Q: The target is the CBM6 domain of endo-1,4-beta-xylanase A from Thermoclostridium stercorarium: SNIQAEDYDSSYGPNLQIFSLPGGGSAIGYIENGYSTTYKNIDFGDGATSVTARVATQNATTIQVRLGSPSGTLLGTIYVGSTGSFDTYRDVSATISNTAGVKDIVLVFSGPVNVDWFVFS

The starting antibody Fv, numbered sequentially along each chain, is: VH: EVQLVQSGAEVKKPGESLKISCKGSGYTFTHYLIGWVRQMPGKGLEWMGDIAPGESETTYSEKFKVQVTISADKSISTAYLQWSSLKASDTAMYYCARTPPGPRKYNGRALAYWGQGTLVTVSS VL: DIVMTQTPLSLSVTPGQPASISCRSSQSLLIKKGDTYLHWYLQKPGQSPQLLIYKASERASGVPDRFSGSGSGTDFTLKISRVEAEDVGVYYCSQTFTRTRTFGQGTKVEIK

Co-folded model of the target and the binder:
């Protein structure tokens, strides 16, 4: 099921903001290089090899998916191309290392991007 | 003590450029949004836009999006509001304001600390 | 844009009496977990605006407890339990539900 980006358990991000979207839901934004969000107890079941995130950004950027901590094992990197604005959302996907069971997941950001939700499959 | 100190009043002619400033002190400048608010003489408050100074990420009101440029120089803790060509209708008081420290996850993005205002008068 | 509508636009109050100002938004300001991105400001004569209430009901630092905010969804109220001379000015509601902000048109409060 979709993981809401704003439902993180902890974060590094002095200016990280949560805001509502027209049409429903919420997103995180005002993200800078080195910010991170942590999501505890994500159940991968028998395994997942892909991540999809719903994102908006003016400029290309990356989101690393890491295990356990902001410096933990890198599972994969989401390469986010410009969506034309911080209000134009698109789904982007990336391959991750096969991950099973219950894990803590950390998103680590390299620059400005708004994130609505993400999901493993 | 958190302070926002704005540049002094300006008297300009139509067509001239202008850049006014808002210097923050007493806090870490890149940790908060700065918003700009216009108040025309005898009128209410109008939001113009916000800036997150760390990466200079801006959000503009649609009304002001092509009218002004919002910027920041984080090395001197200063945000700016800038016009390339002033009109008489730009005559107004301009405020900068900062968001509250509050709960970070759901801080509400209210404007908790306000500068003293900069009066801009544009007349032929 | 979310339109914020205030009533009344002007209010004369006898000192010591209560006052009530309404604010209506053109769409719900309720977010996940019950927070409401609706705020109230006071601009006293000749001064910069000051935050009174944020997230519908939270008093800002230093604001007296005679000020209270309530409401959710689209209908919000600011109450002053006993109006004092220093409460004169223009009161604005404002939303920050999305990345934008809008203000109501203001309510001028005077002492009679």
């Amino acid at each position: 099921s979709n993981i809401q980006a704003e439902d993180y358990d902890s974060s590094y991000g002095p200016n990280l903001q949560i805001f509502s979207l027209p049409g429903g839901g919420s997103a995180i934004g005002y993200i800078e290089n080195g910010y991170s969000t942590t999501y505890k107890n994500i159940d991968f079941g028998d395994g997942a090899t892909s991540v999809t995130a719903r994102v908006a950004t003016q400029n290309a950027t990356t989101i690393q998916v890491r295990l356990g901590s902001p410096s933990g094992t890198l599972l994969g990197t989401i390469y986010v191309g410009s969506t034309g604005s911080f209000d134009t959302y698109r789904d982007v996907s990336a391959t991750i290392s096969n991950t099973a069971g219950v894990k803590d997941i950390v998103l680590v950001f390299s620059g400005p991007v708004n994130v609505d939700w993400f999901v493993f499959s | 003590e958190v302070q926002l100190v704005q540049s002094g009043a300006e008297v300009k002619k139509p067509g001239e450029s202008l850049k006014i400033s808002c210097k923050g002190s007493g806090y870490t400048f890149t940790h908060y949004l700065i918003g700009w608010v216009r108040q025309m003489p005898g009128k209410g408050l109008e939001w113009m836009g916000d800036i997150a100074p760390g990466e200079s990420e801006t959000t503009y009101s649609e009304k002001f999006k092509v009218q002004v440029t919002i910027s920041a120089d984080k090395s001197i803790s200063t945000a700016y509001l800038q016009w390339s060509s002033l009109k008489a209708s730009d005559t107004a008081m301009y405020y900068c304001a900062r968001t509250p420290p509050g709960p970070r996850k759901y801080n509400g993005r209210a404007l908790a600390y306000w500068g003293q205002g900069t009066l801009v008068t544009v007349s032929s | 844009d979310i339109v914020m509508t205030q009533t009344p636009l002007s209010l004369s109050v006898t000192p010591g009496q209560p006052a009530s100002i309404s604010c209506r938004s053109s769409q719900s300001l309720l977010i996940k977990k019950g927070d409401t991105y609706l705020h109230w400001y006071l601009q006293k004569p000749g001064q910069s605006p000051q935050l009174l209430i944020y997230k519908a009901s939270e008093r800002a630092s230093g604001v007296p407890d005679r000020f209270s905010g309530s409401g959710s969804g689209t209908d919000f109220t600011l109450k002053i339990s006993r109006v004092e001379a220093e409460d004169v000015g223009v009161y604005y509601c404002s939303q920050t539900f999305t990345r934008t902000r809008t203000f109501g048109q203001g309510t001028k409060v005077e002492i009679k």

A: All structures and outcomes here come from computational prediction, not from an assay.

Q: How does the first trial, heavy T59Y, affect the bound state?

A: It is predicted to be greatly destabilised. Heavy T59, in CDR-H2, hydrogen-bonds to target Y30, and the mutant cannot be placed reliably. Tyrosine may be too bulky to put its hydroxyl in the same spot.

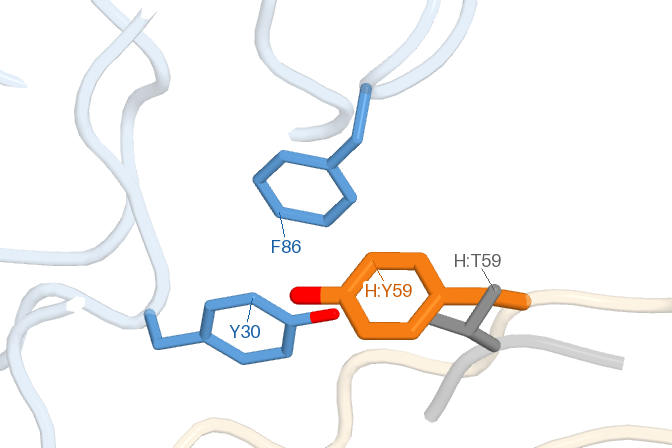
Heavy T59Y near target Y30 and F86, with the old side chain grey, the new one orange and target residues blue. In every panel, a dashed line is a polar contact in that particular model; only those that persist from model to model count as bonds in the text.

Q: In which direction do heavy H31N and E57Q push binding?

A: Upward, in the prediction, making this the current lead. Heavy 31, in CDR-H1, still rests against target P14. Heavy 57, in CDR-H2, keeps target Y30, trades F86 for P112 and gains a hydrogen bond to the target I31 backbone. Glutamine can donate a bond that glutamate cannot, though neither mutation is tested alone.

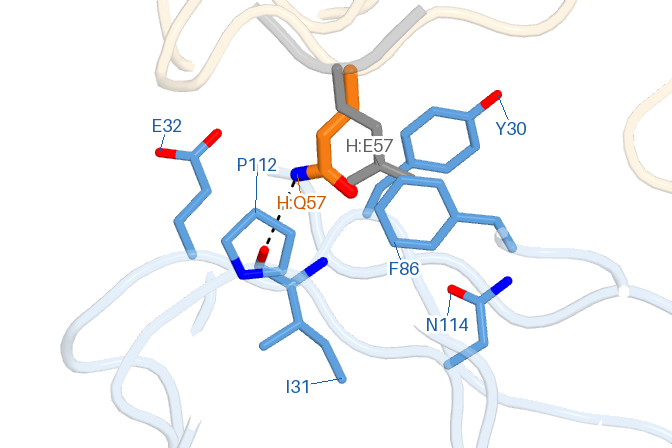
Heavy E57Q with target Y30, I31, F86 and P112.

Q: Is complex formation favoured or disfavoured by heavy E55T, R104I and K105I?

A: The prediction disfavours it. Heavy 55 and 104 lose hydrogen bonds to the target backbone at N33 and P14, and heavy 105 leaves target Y8 and I18. New contacts between heavy I104 and target L16, Q17 and I18 apparently do not compensate.

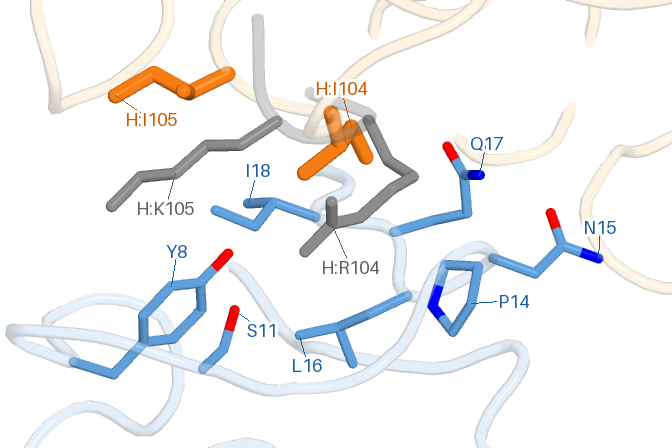
Heavy R104I and K105I with target Y8 and P14 through I18.

Q: How would you categorise heavy T59V with light R99M?

A: Probably affinity-reducing, as modelled. Valine lacks the hydroxyl that bonds to target Y30. Methionine, in CDR-L3, lies against target F19 and Y30 but cannot keep arginine's salt bridge to target D87. Either loss could matter.

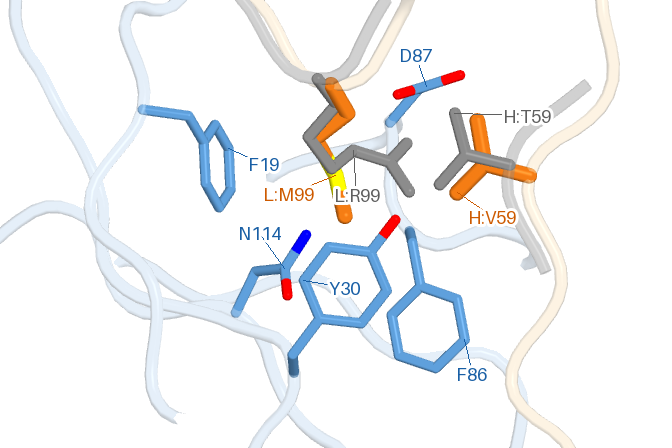
Light R99M and heavy T59V with target F19, Y30 and D87.

Q: Do heavy K105F and N107Y improve binding, or are they a liability?

A: They are a predicted liability. In CDR-H3, heavy 105 moves from target Y8 and I18 to the stretch from P14 to Q17, perhaps displacing heavy R104, which loses its bond there. Heavy 107 gives up a faint contact with target Q17.

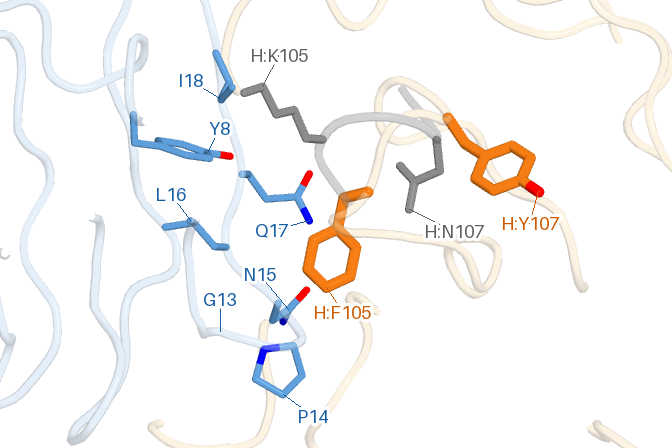
Heavy K105F and N107Y with target Y8 and P14 through I18.

Q: What does light F97V do to the bound state?

A: The modelled stability is essentially unaltered, so the current lead stays. Phenylalanine's packing against target S20 goes, but their backbone-to-backbone hydrogen bond, which needs no ring, survives.

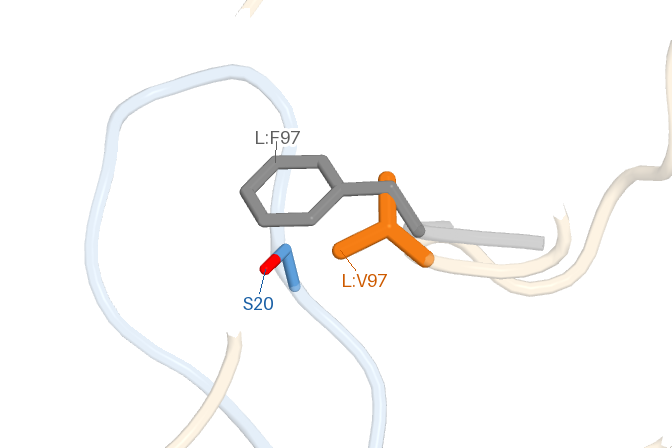
Light F97V beside target S20.

Q: Which way does heavy R104T, with light F97Y and R99L, push binding?

A: Sharply downward, by prediction. The arginines that bond to the target P14 backbone and to target D87 are both removed, while the ring beside target S20 gains a hydroxyl. No dependable arrangement emerges to show which matters most.

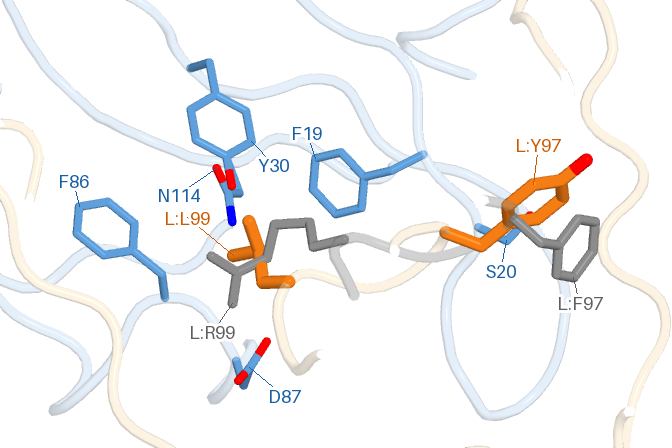
Light R99L and F97Y with target F19, S20 and D87.

Q: Does heavy A52G favour or disfavour complex formation?

A: It is predicted to favour it, and joins the current lead. Alanine sits against target Y30, whereas glycine only grazes target N15 and Y30. The contacts do not explain the gain, though extra room or flexibility in CDR-H2 might help in this setting.

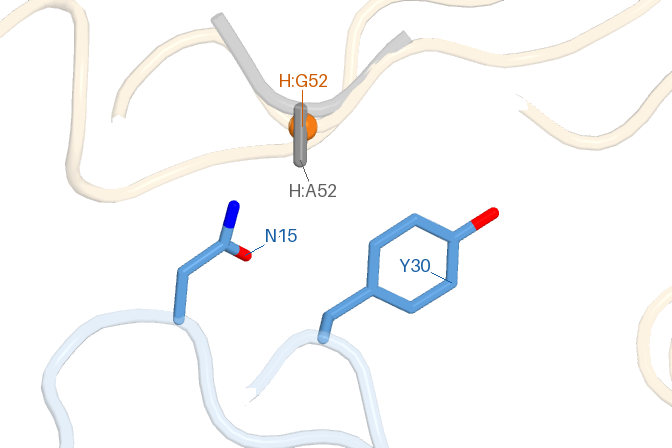
Heavy A52G with target N15 and Y30.

Q: How would you categorise heavy G52I and R104I with light K33F?

A: Strongly affinity-reducing in the prediction, with no trustworthy placement. Isoleucine may crowd target Y30 at heavy 52, and at heavy 104 its side chain cannot bond to target P14. Light 33 also loses its positive charge near target D7. These effects cannot be separated.

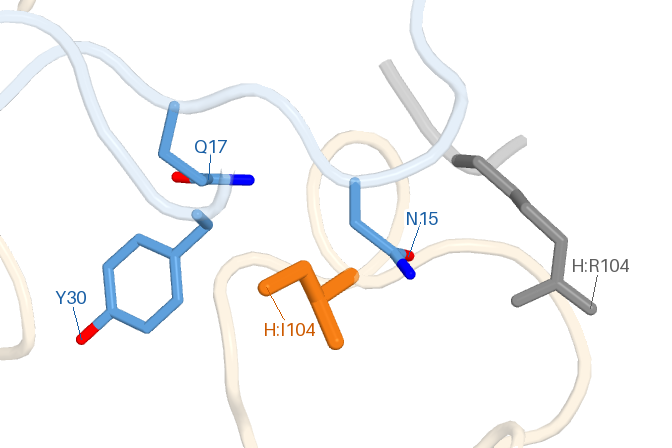
Heavy R104I, with the old binder laid onto the new pose, and target N15, Q17 and Y30.

Q: Is heavy E55D an improvement or a liability?

A: A severe liability for predicted binding. Glutamate touches target E32 and P112 and bonds to the target N33 backbone, while the aspartate complex is too uncertain to read. The shorter side chain may lose that reach while still repelling target E32.

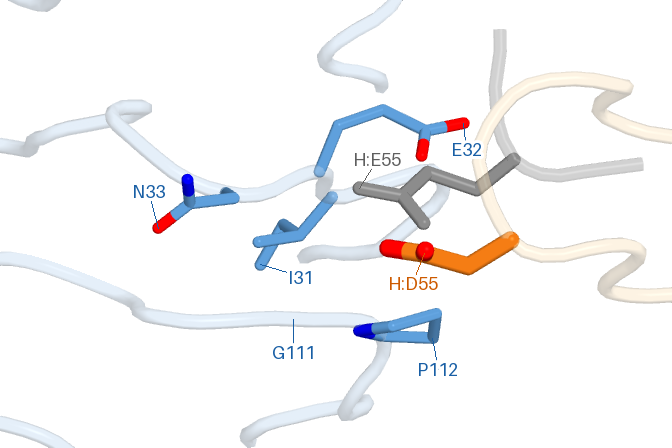
Heavy E55D with target E32, N33 and P112.

Q: How would you characterise the impact of light R99L on the bound state?

A: Computed stability is about the same, and the mutation is not kept. Leucine loses the salt bridge to target D87 but stays against target F19 and Y30, where hydrophobic contact may suffice in this design.

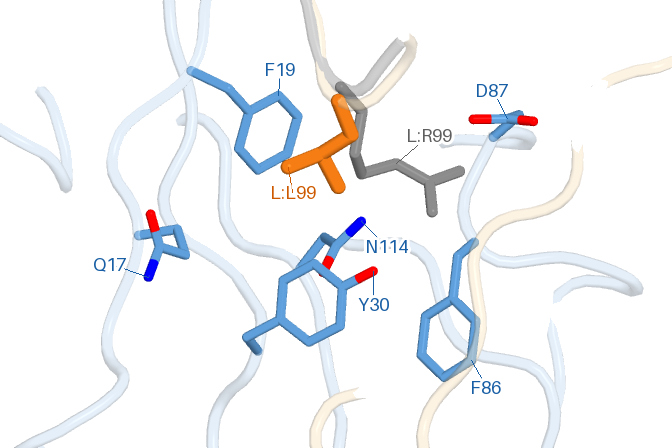
Light R99L with target F19, Y30 and D87.

Q: Where do heavy Y32S and G52W, with light Y37L, push binding?

A: Far downward, as modelled, leaving no credible placement. Beforehand, the heavy Y32 backbone bonds to target N15, and light Y37 brushes target I18. Tryptophan may overfill the space by target N15 and Y30, but losing the tyrosines could also unsettle the loops.

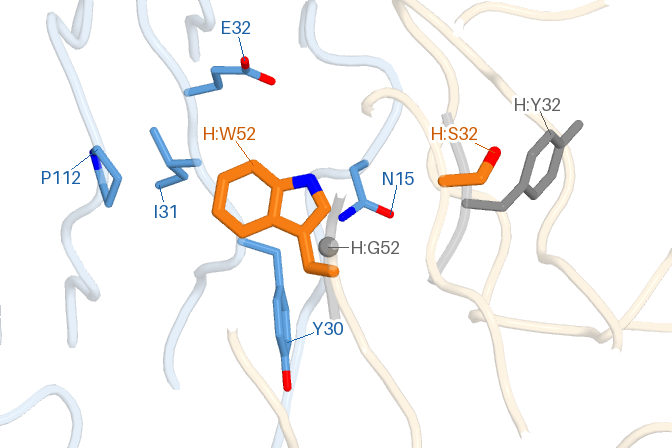
Heavy G52W and Y32S with target N15 and Y30.

Q: Is complex formation favoured or disfavoured by heavy E55Y with light G34D and R101S?

A: Slightly favoured in the prediction, so all three enter the current lead. Tyrosine loses the bond to target N33 but keeps contact with target E32 and P112, plausibly relieving charge repulsion. Heavy D50 also gains a hydrogen bond to target Y30. Neither light position touches the target consistently, but indirect contributions remain possible.

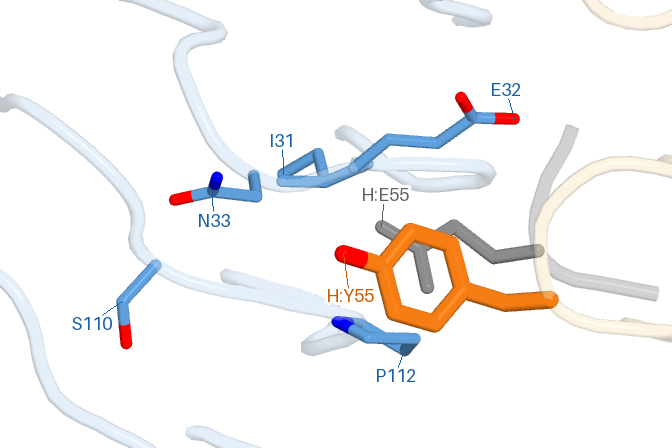
Heavy E55Y with target E32, N33 and P112.

Q: How would you categorise the reversal, heavy G52A?

A: Affinity-neutral by prediction, so glycine stays. Alanine regains contact with target Y30, while the heavy L33 backbone loses its bond to target N15. Glycine's earlier advantage seems to depend on its surroundings.

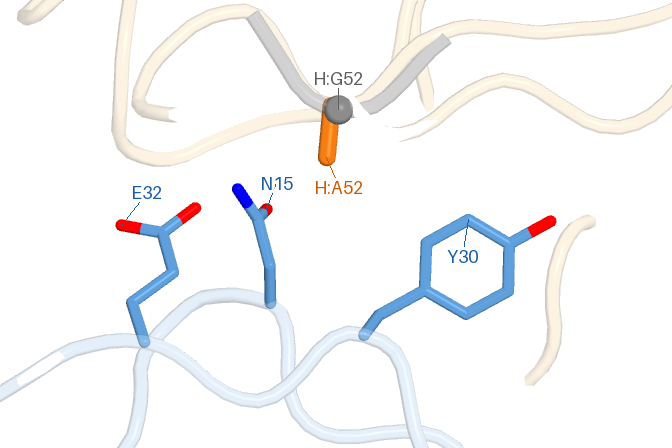
Heavy G52A with target N15, Y30 and E32.

Q: Do heavy R104D and G108P, with light F97V, help or hinder binding?

A: Neither, as computed, and none is kept. Heavy R104 by now has no persistent target contact, which may be why reversing its charge is tolerated. The new aspartate's backbone bonds to target S11, heavy 108 loses a marginal contact with target Q17, and light V97 retains the backbone bond to target S20.

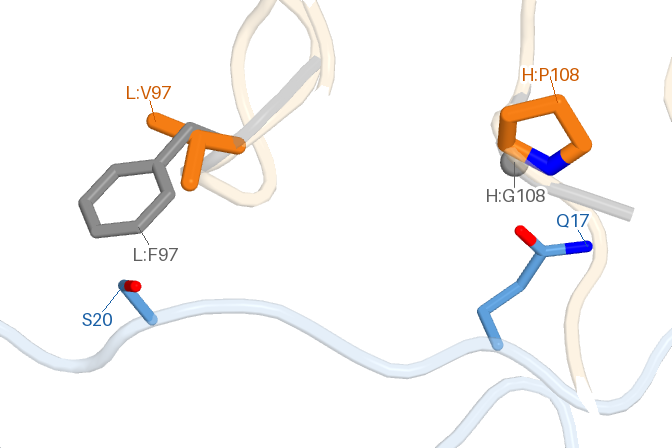
Light F97V and heavy G108P with target Q17 and S20.

Q: What does light R99L do to the bound state of the current lead?

A: It is predicted to destabilise it. Leucine again contacts target F19 and Y30 and forfeits the bridge to target D87, and heavy Q57 again loses its bond to target I31. Those losses were tolerated earlier, so the contacts do not explain the difference.

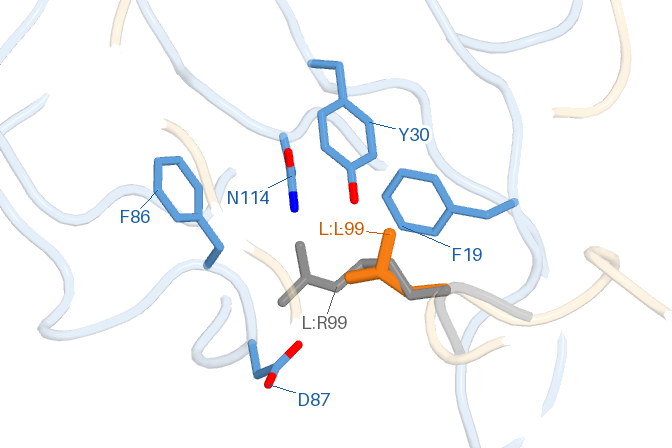
Light R99L with target F19, Y30, F86 and D87.

Q: In which direction does light F97V alone push binding now?

A: Predicted binding stays put, as does the current lead. Valine gives up packing and an additional hydrogen bond at target S20, but the backbone pairing persists and appears sufficient.

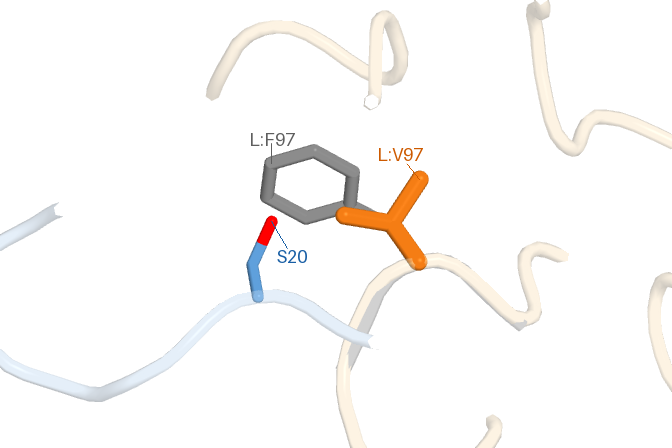
Light F97V next to target S20.

Q: Which design is best overall?

A: The one from trial 13, carrying heavy H31N, A52G, E55Y and E57Q with light G34D and R101S. It is predicted to bind far better than the start, with a confidently modelled interface: VH: EVQLVQSGAEVKKPGESLKISCKGSGYTFTNYLIGWVRQMPGKGLEWMGDIGPGYSQTTYSEKFKVQVTISADKSISTAYLQWSSLKASDTAMYYCARTPPGPRKYNGRALAYWGQGTLVTVSS VL: DIVMTQTPLSLSVTPGQPASISCRSSQSLLIKKDDTYLHWYLQKPGQSPQLLIYKASERASGVPDRFSGSGSGTDFTLKISRVEAEDVGVYYCSQTFTRTSTFGQGTKVEIK

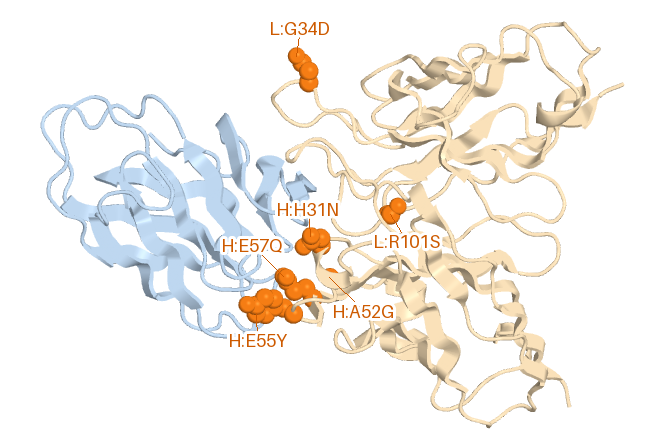
The whole final complex, with the target pale blue, the binder pale orange and side chains that differ from the start as orange spheres.

Q: What does this target want from a binder?

A: The predictions favour a close fit around target Y30: hydrophobic contact from heavy L33, hydrogen bonds from heavy D50 and T59, and glycine or alanine at heavy 52. They also favour uncharged residues nearby, with heavy Q57 bonding to the target I31 backbone and heavy Y55 against target E32 and P112, though both arrive alongside other mutations.

Arginine is the safer choice at light 99, reaching both target F19 and D87. Light 97 holds target S20 through its backbone and accepts phenylalanine or valine.

The clearest things to avoid are tyrosine at heavy 59 and aspartate at heavy 55. Combined mutations also argue, less directly, against bulk at heavy 52 and hydrophobic replacements for heavy K105.